Biochemist: The site we want to cover is largely greasy, but an arginine, two acids and stretches of exposed backbone interrupt it. A binder has to bury the oily parts without leaving the polar groups unsatisfied. The target is a PqqD family peptide modification chaperone from an Actinomycetes bacterium, and the sequence shown may be only one domain of it. The binder is a nanobody. Both chains are numbered sequentially from their first residue, so the nanobody numbers follow no antibody scheme.

Target sequence: MVIWSRAGNVLWRSVPGYLVLATDGGTPSEVFGSGSEVWELLQHPVETEALVTALAEAYSTTVELVRPAVERLLEQLLAGGYVEQTG

Starting nanobody: QVQLQESGGGLVQAGSSLRLACAATGSISSLNAMGWYRQAPGKQRGMVAIILRDGSTLYADSVKGRFTISRDNAKNTVYLQMNSLKPEDTATYYCHAVRSRGGLLGDDGDAYWGQGTQVTVSS

Backbone model:
């Protein structure tokens, strides 16, 4: 069970379909598509499965189709220092 | 497609101001964001300022309070007003634009770059 949350000191802006993130001194990251919605869900600590389920429901699709994309995004956000994980 | 053309660069003394402009072919109101990046010799290209379609802005810490990004949809143009210029601001400045195609799973956006305009700030 992994719980995700936004890291501290992340500057960000978003509109539907686009998210830009930056940390102190870092190169900004640009995220397209459903990534802005994942970021909204991360405003509170959330389990990986809850993210996957919420997106699958929002887009009327299956968790199997959504999970790989969500997990890949979370790994990228973690590598960029934009999120933290516990558990 | 979107093509971006920068103008307004030049050689100025420290403390001076410049205004960069980036004219776009097509409608910039359909873009999710536009912005300015810069690259000095021997450094990676870095973000300077980004303006999103809702008007919100993000600035690099090194330029906050000195630079202002703005957009004029009627002219399909974004501007970077650069005040209190320092030698450290010397770089090629690139206009940047992005359009998301939307969707859920792994959709990529389109990213567009201008040719760059040189800004040189002498002490």
């Amino acid at each position: 069970m992994v719980i995700w949350s936004r890291a501290g000191n992340v500057l960000w802006r978003s509109v539907p379909g686009y998210l830009v993130l930056a940390t102190d001194g870092g190169t900004p990251s640009e995220v397209f598509g459903s990534g802005s919605e994942v970021w909204e869900l991360l405003q509170h600590p959330v389990e990986t499965e809850a993210l996957v389920t919420a997106l699958a429901e929002a887009y009327s699709t299956t968790v199997e189709l959504v999970r790989p994309a969500v997990e890949r995004l979370l790994e990228q956000l973690l590598a960029g220092g934009y999120v933290e994980q516990t558990g | 497609q979107v093509q971006l053309q920068e103008s307004g660069g030049g050689l100025v003394q420290a403390g001076s101001s410049l205004r960069l402009a980036c004219a776009a072919t097509g409608s910039i109101s359909s873009l999710n964001a536009m912005g300015w990046y810069r690259q000095a010799p021997g450094k990676q290209r870095g973000m300077v300022a980004i303006i999103l379609r809702d008007g919100s802005t993000l600035y690099a810490d090194s330029v906050k309070g000195r630079f202002t990004i703005s957009r004029d949809n009627a002219k399909n143009t974004v501007y970077l007003q650069m005040n209190s210029l320092k030698p450290e601001d010397t770089a090629t400045y690139y206009c940047h634009a992005v359009r998301s195609r939307g969707g859920l799973l792994g959709d990529d956006g389109d990213a567009y770059w201008g040719q760059g305009t040189q800004v040189t700030v002498s002490s």

Structural biologist: One caution first: the structures are models, and every effect on binding comes from a computed interface score, not from an experiment. In the starting model, CDR2 covers one greasy patch. Binder Leu58 sits on target Leu11 and Val20, and binder Leu52 on target Arg13, Ser14, Val15 and Tyr18. CDR1 places Asn32 and Ala33 against target Tyr18. CDR3 reaches target Glu30 through His96, Phe32 through Val98, and the helices through Leu104 and Leu105. The starting nanobody is our first reference.

Biochemist: Let's begin in CDR3 with G103P. Gly103 only grazes target Gly33 and Ser34. What does a proline do there?

Structural biologist: It performs level with the reference in silico, so the reference stays. Pro103 gains a backbone-to-backbone hydrogen bond with target Ser34. The contacts don't show why that brings no predicted benefit.

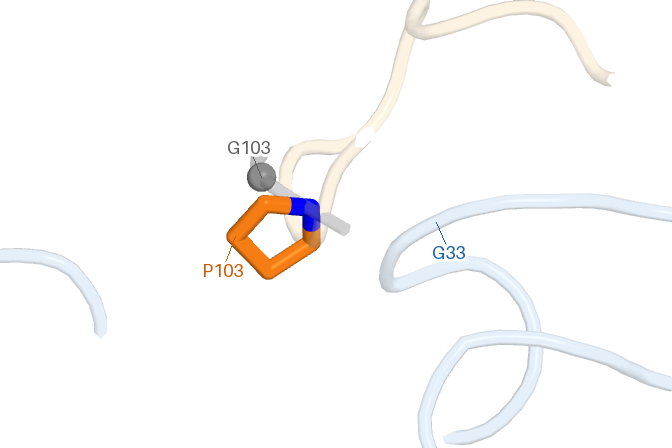
Close-up of G103P, with the old side chain in gray, the new one in orange and target Gly33 in blue. The close-ups each come from a single predicted structure, whose polar contacts are dashed; the description keeps to bonds found in a majority of the models.

Biochemist: Next is L58R + L104G + G109D. Leu58 is the CDR2 residue on target Leu11 and Val20. In CDR3, Leu104 packs on target Tyr59 and its backbone bonds to Ser34, while Gly109 lies lightly against Phe32.

Structural biologist: This design underperforms by a wide margin in silico, and the reference stays. The model finds no placement it trusts, so there are no new contacts to read. One likely factor is the charge that Arg58 brings to a greasy patch, but the three swaps can't be separated.

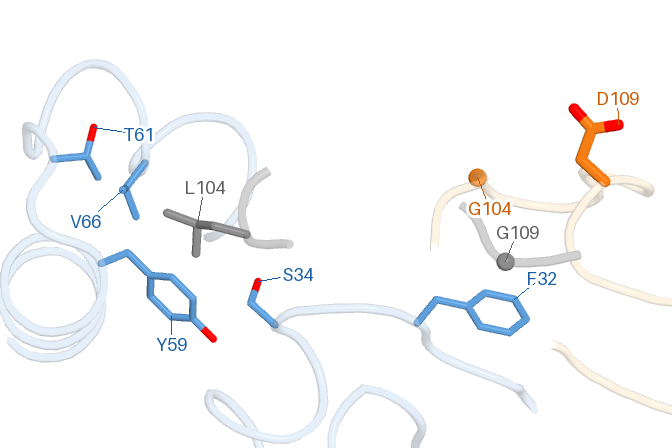
L104G and G109D laid onto the earlier design's pose, near target Phe32, Ser34, Tyr59, Thr61 and Val66.

Biochemist: Now A33W + L58I. Ala33 is a small CDR1 residue against target Tyr18, and Leu58 becomes its branched isomer.

Structural biologist: Predicted binding is far weaker, so the reference is unchanged. Again the modelled pose is unreliable. Tryptophan is much larger than alanine and may not fit beside target Tyr18, though L58I could share the blame.

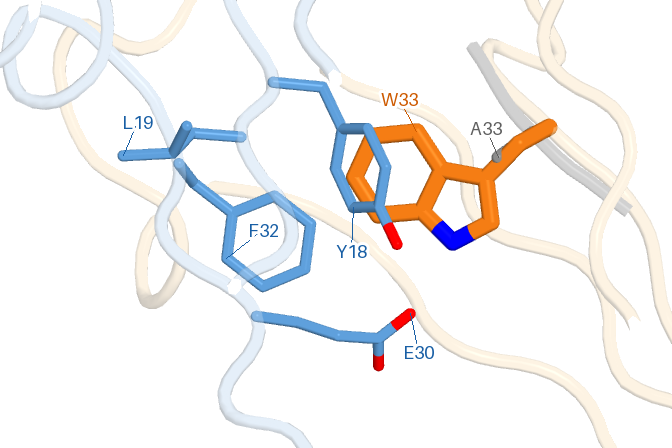
A33W laid onto the earlier design's pose, near target Tyr18, Leu19, Glu30 and Phe32.

Biochemist: What about I50L on its own? Ile50, in CDR2, makes only light contact with target Tyr18 and Val20.

Structural biologist: There is no real change in silico, and the reference stays. Leu50 settles more firmly on target Val20. The two side chains are equally greasy and similar in size, which probably explains the small effect.

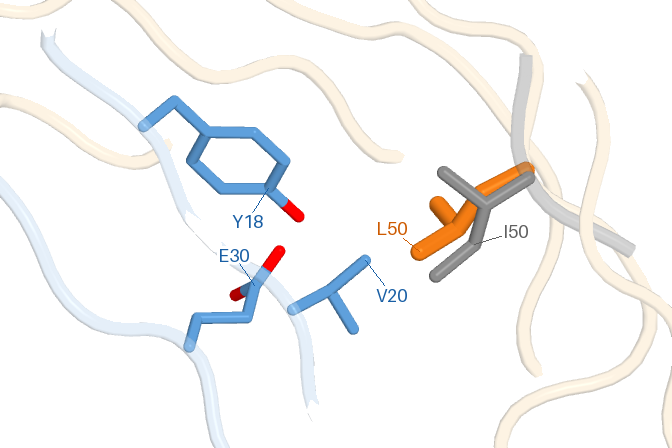
Close-up of I50L, with target Tyr18, Val20 and Glu30.

Biochemist: Back to position 58, this time with L58Y alone. Tyrosine is larger than leucine and carries a hydroxyl.

Structural biologist: The swap underperforms the reference, which stays. Tyr58 reaches target Arg13, Val20 and Pro28 but gives up Leu11. Elsewhere, binder Tyr37 gains a hydrogen bond to target Glu30, and Met47 packs on Val20 and Glu30. Those gains don't rescue the prediction, perhaps because a bulkier, partly polar ring suits this greasy spot less well than leucine.

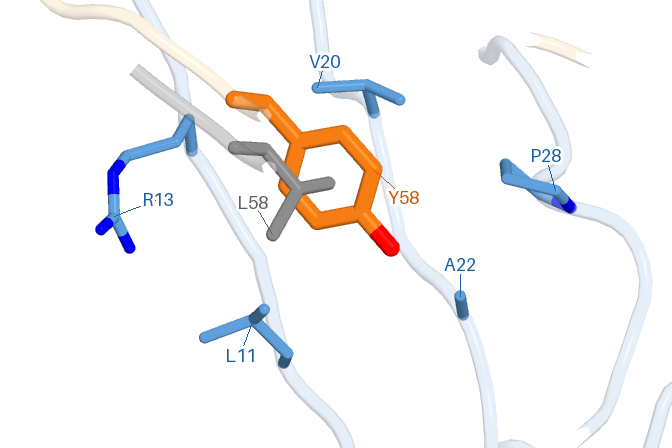
Close-up of L58Y, with target Leu11, Arg13, Val20, Ala22 and Pro28.

Biochemist: The next design is L58I + S100M. Ser100, in CDR3, packs on target Gly17, and its side chain hydrogen-bonds to that residue's backbone.

Structural biologist: Predicted binding drops sharply, and the reference holds. No dependable pose emerges. Methionine can't replace serine's hydroxyl hydrogen bond, which may matter, but L58I changes at the same time.

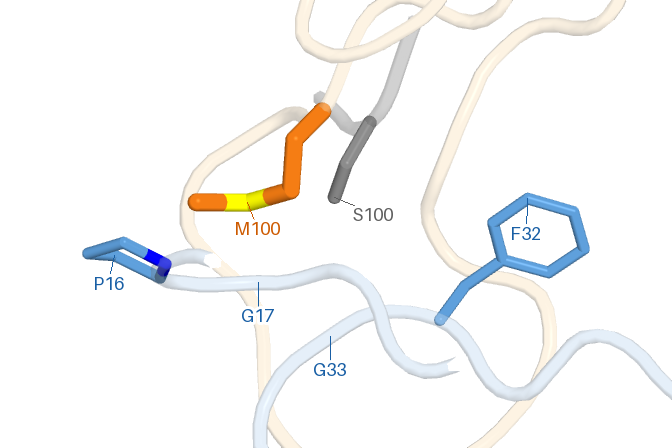
Close-up of S100M, with target Pro16, Gly17, Phe32 and Gly33.

Biochemist: Consider N32D + V98L. The side chain of Asn32 bonds to the backbone of target Pro16 and packs on Tyr18. Val98, in CDR3, sits between target Tyr18 and Phe32.

Structural biologist: It falls far below the reference in silico, so nothing is carried forward. The model doesn't commit to a pose. Aspartate swaps a neutral amide for a negative charge, which could disturb the bond to Pro16, while Leu98 is larger than valine. Either swap, or both, could be responsible.

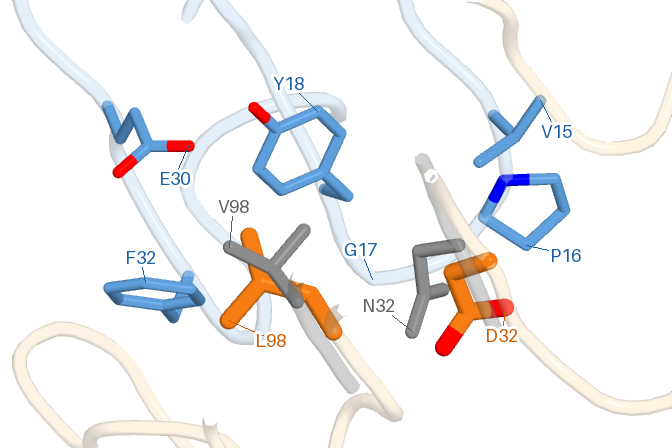
Close-up of V98L and N32D, with target Val15, Pro16, Gly17, Tyr18, Glu30 and Phe32.

Biochemist: L105W comes next, alone. Leu105 is a CDR3 residue resting on target Ala69, and tryptophan offers far more surface.

Structural biologist: The two designs come out level in silico, and the reference stays. Trp105 packs on target Ser34, Val38, Ala69 and Leu73, and its side chain hydrogen-bonds to the backbone of Ala69. On contacts alone I would expect a gain, so they don't explain the result.

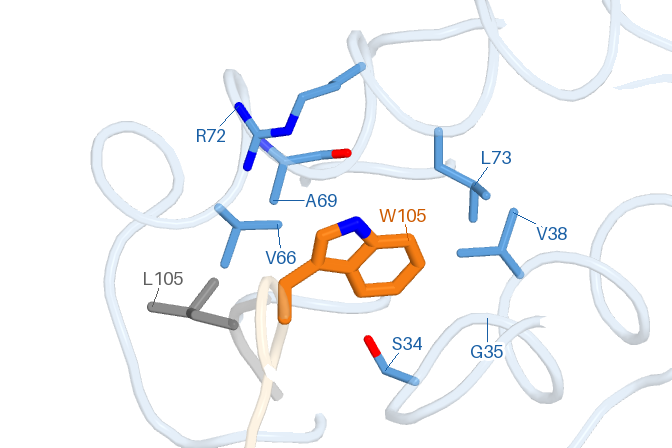
Close-up of L105W, with target Ser34, Gly35, Val38, Val66, Ala69, Arg72 and Leu73.

Biochemist: Then I50L + L52H + D108I. Leu52 is the CDR2 residue covering target Arg13, Ser14, Val15 and Tyr18, and Asp108 brushes Phe32 from CDR3.

Structural biologist: Predicted binding is much weaker, and the reference is kept. The pose can't be trusted. I50L is neutral alone, so suspicion shifts towards the other two. Histidine is more polar than leucine and may suit this packing poorly, but D108I isn't tested separately.

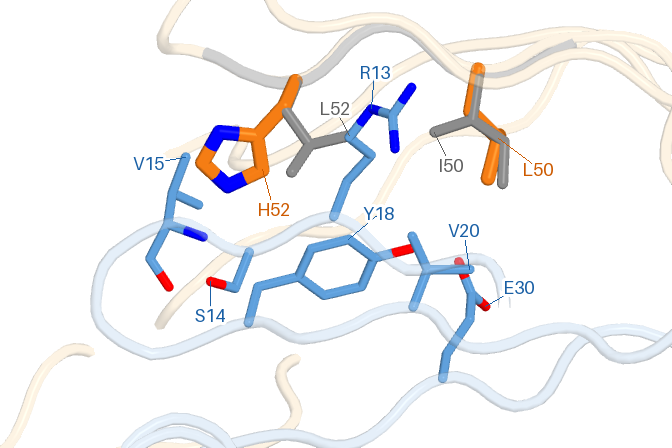
L52H and I50L laid onto the earlier design's pose, near target Arg13, Ser14, Val15, Tyr18, Val20 and Glu30.

Biochemist: Now L52I + R99L + L104A. Arg99, in CDR3, has no steady contact with the target, and we've already met the other two leucines.

Structural biologist: This one underperforms heavily, so the reference stands. Ile52 keeps target Arg13 and Val15 but loses Ser14 and Tyr18. Leu99 merely skims Phe32. Ala104 loses its hold on Ser34 and Tyr59, and the hydrogen bonds from binder Asn32 and Ser100 disappear too. The broad loss of contacts fits the drop, without showing which swap starts it.

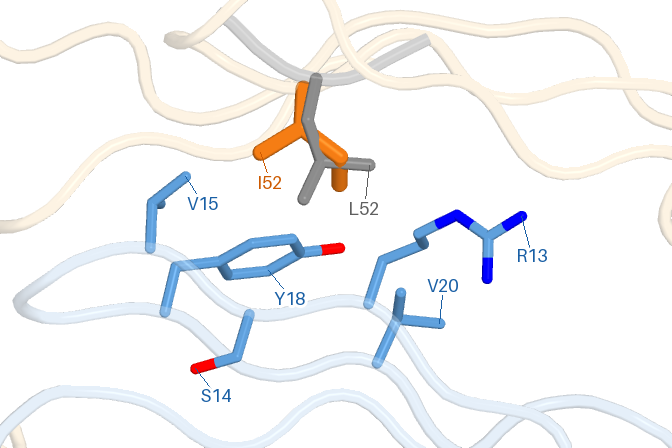
Close-up of L52I, with target Arg13, Ser14, Val15, Tyr18 and Val20.

Biochemist: Let's isolate position 32 with N32Y. The ring could spread over target Tyr18.

Structural biologist: Predicted binding is weaker, and the reference remains. Tyr32 does pack on target Val15, Gly17 and Tyr18, but the hydrogen bond to the backbone of Pro16 is gone, and Ser100 loses its contacts with Gly17. The added aromatic packing probably doesn't repay the lost polar contacts.

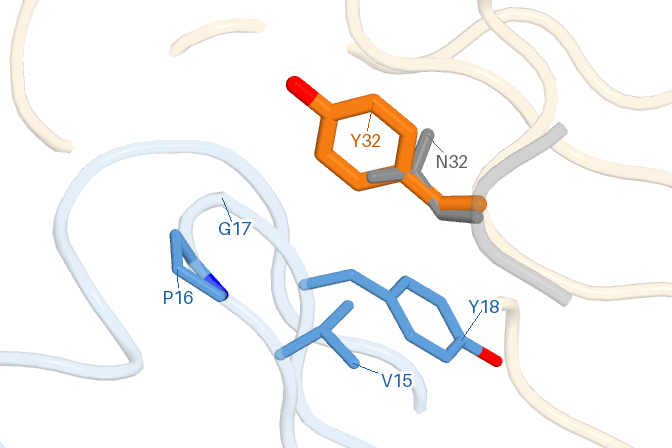
Close-up of N32Y, with target Val15, Pro16, Gly17 and Tyr18.

Biochemist: How about N32F + L52V + L105W, which touches all three loops?

Structural biologist: It is far weaker than the reference by prediction, so the reference stays, and the modelled pose is uncertain. L105W is neutral alone, which points towards the other two or the combination. Phenylalanine has no polar group to bond with the backbone of target Pro16, and that may contribute.

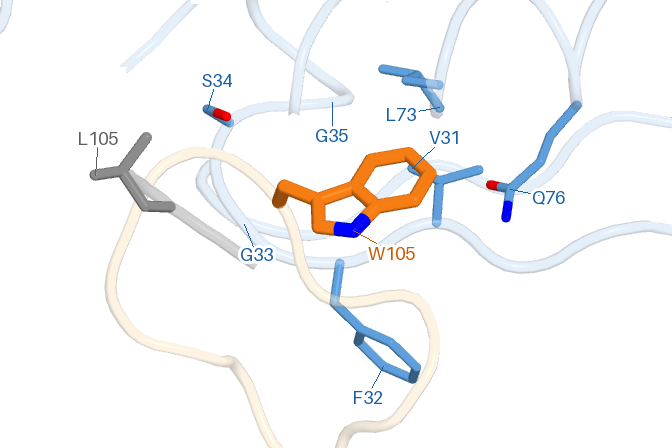
L105W laid onto the earlier design's pose, near target Val31, Phe32, Gly33, Ser34, Gly35, Leu73 and Gln76.

Biochemist: Take three neighbours in CDR3: G103P + L104N + L105F. They replace a flexible residue, a greasy one and another greasy one.

Structural biologist: This design outperforms the reference in silico and becomes the new reference. Phe105 packs on target Ser34, Tyr59, Val66 and Ala69, where Leu105 had only Ala69. Asn104 gives up the backbone bond to Ser34 and, like Pro103, just grazes Tyr59. The broader aromatic contact is a plausible source of the gain. G103P is neutral alone, but L104N and L105F aren't isolated.

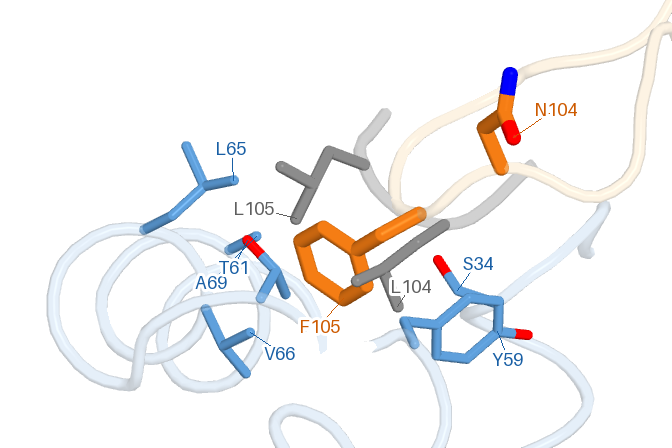
Close-up of L105F and L104N, with target Ser34, Tyr59, Thr61, Leu65, Val66 and Ala69.

Biochemist: From that reference, S100D + F105R + G109V. This changes the serine near target Gly17, the new phenylalanine and the glycine beside Phe32.

Structural biologist: Predicted binding is far weaker, and the reference stays. The model offers no reliable pose. Arg105 would put a charge where Phe105 met mostly greasy residues, a likely problem, though the other swaps may add to it.

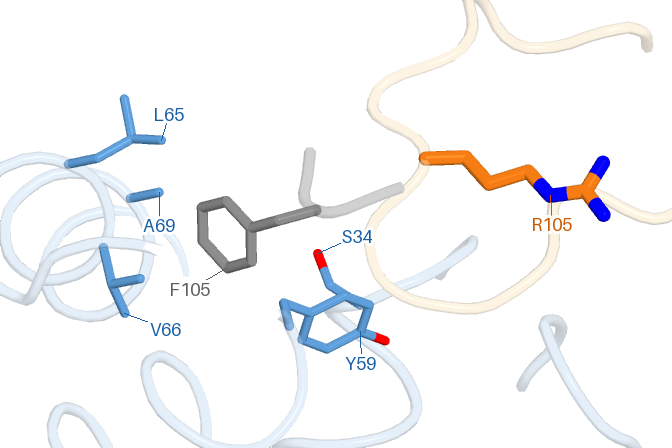
F105R laid onto the earlier design's pose, near target Ser34, Tyr59, Leu65, Val66 and Ala69.

Biochemist: Now G109A alone. It adds a single methyl group beside target Phe32.

Structural biologist: It outperforms the reference and takes its place. Ala109 now packs on target Phe32, which glycine only grazed, and that small greasy contact may help. Tyr37 also gains a hydrogen bond to target Glu30, and Met47 packs on Val20 and Glu30. In exchange, Arg53 loses its packing on Val15 and Ser100 its packing on Gly17.

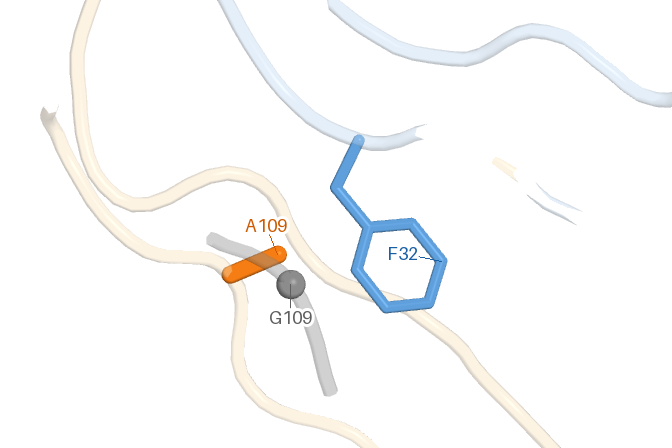
Close-up of G109A, with target Phe32.

Biochemist: N32Y + P103L is next, retesting tyrosine in CDR1 while replacing the proline near target Tyr59.

Structural biologist: The design underperforms by a large margin in silico, so the reference is unchanged. Its pose is unclear. N32Y was already unfavorable alone in the earlier background, again perhaps through the lost polar contact with Pro16. How much P103L adds is unknown.

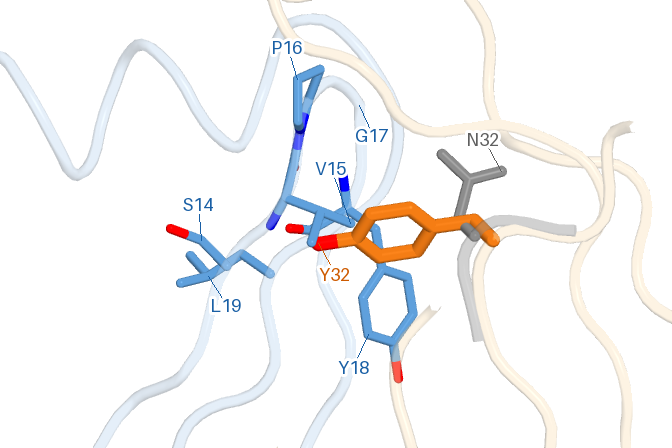
N32Y laid onto the earlier design's pose, near target Ser14, Val15, Pro16, Gly17, Tyr18 and Leu19.

Biochemist: In CDR2, try I50V + R53S. Ile50 packs on target Val20, and Arg53 lightly touches Val15.

Structural biologist: Predicted binding is stronger, and this becomes the reference. Val50 still packs on target Val20, and Ser53 still makes only a light contact with Val15. Binder Ala60 newly meets Pro28. These small changes don't really explain the gain, and the two swaps aren't separated.

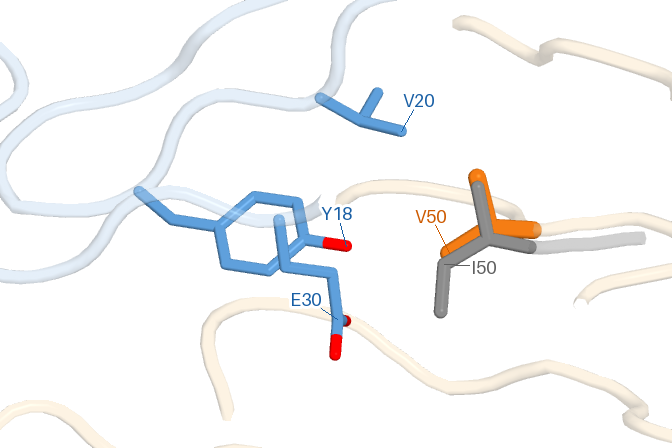
Close-up of I50V, with target Tyr18, Val20 and Glu30.

Biochemist: And N32D + V50L + D107N? Asp107, in CDR3, lies lightly against target Gly33.

Structural biologist: It ranks far below the reference in silico, which stays. Asp32 still packs on target Tyr18 but loses the hydrogen bond to the backbone of Pro16, a plausible cost of replacing the amide. Leu50 keeps Val20, and Asn107 lightly touches Phe32, Gly33 and Ser34. Met47 loses Val20 and Glu30, and Leu58 loses Trp12. No single swap can be blamed.

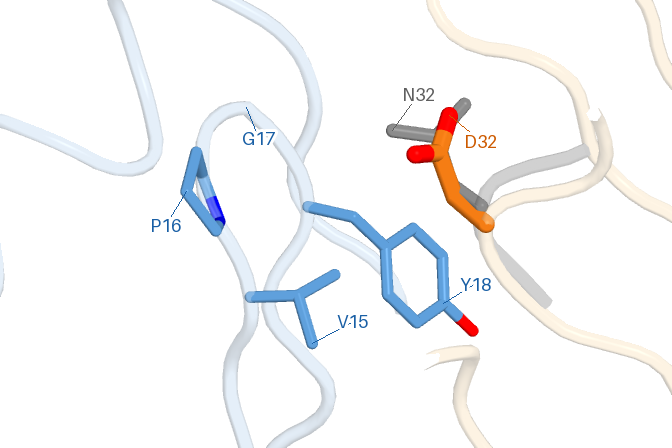
Close-up of N32D, with target Val15, Pro16, Gly17 and Tyr18.

Biochemist: So which design stands at the end?

Structural biologist: The one with I50V + R53S + G103P + L104N + L105F + G109A relative to the start. It outperforms the starting nanobody by a large margin in silico, with a confidently modelled interface. Whether it binds in reality is unknown.

Final nanobody: QVQLQESGGGLVQAGSSLRLACAATGSISSLNAMGWYRQAPGKQRGMVAVILSDGSTLYADSVKGRFTISRDNAKNTVYLQMNSLKPEDTATYYCHAVRSRGPNFGDDADAYWGQGTQVTVSS

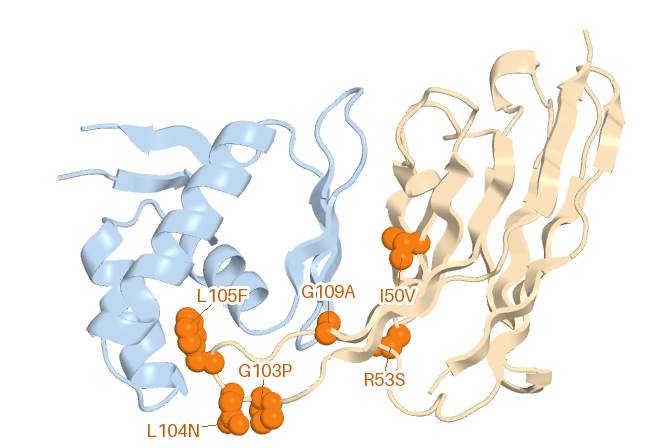
The whole final complex, with the target in pale blue, the binder in pale orange and the side chains that differ from the start as orange spheres.

Biochemist: What does this target want from a binder, then?

Structural biologist: The predictions favor greasy side chains over the greasy patches, with polar ones kept where they have a partner. In CDR2, Leu58 covers target Leu11, Trp12, Val20 and Pro28. Tyrosine there is weaker alone, while isoleucine and arginine appear only in combinations that fall. Leu52 looks similar: histidine, isoleucine and valine all sit in much weaker designs, never alone. Position 50 is more forgiving, accepting isoleucine, leucine or valine against Val20.

Biochemist: And the polar spots?

Structural biologist: Asn32 is the clearest. Its side chain bonds to the backbone of target Pro16 while packing on Tyr18. Tyrosine is weaker alone, and every design with aspartate or phenylalanine there falls too, though always alongside other swaps. His96 and Tyr37 both hydrogen-bond to target Glu30, and nothing here tests replacing them. Ser100 is less certain, since methionine and aspartate were tried only in combinations.

Biochemist: That leaves the rest of CDR3.

Structural biologist: Position 105 favors a large greasy side chain against target Tyr59, Leu65, Val66 and Ala69. Phenylalanine appears in the improved design, tryptophan is neutral alone, and arginine occurs only in a much weaker combination. Position 109 favors a small greasy residue: alanine helps alone, while aspartate and valine sit in designs that fall. I would avoid placing charge on the greasy patches, and be wary of extra bulk at Ala33 and Val98, where the evidence is confounded. More contact isn't automatically better either: L58Y, N32Y and L105W all gain contacts without any predicted improvement.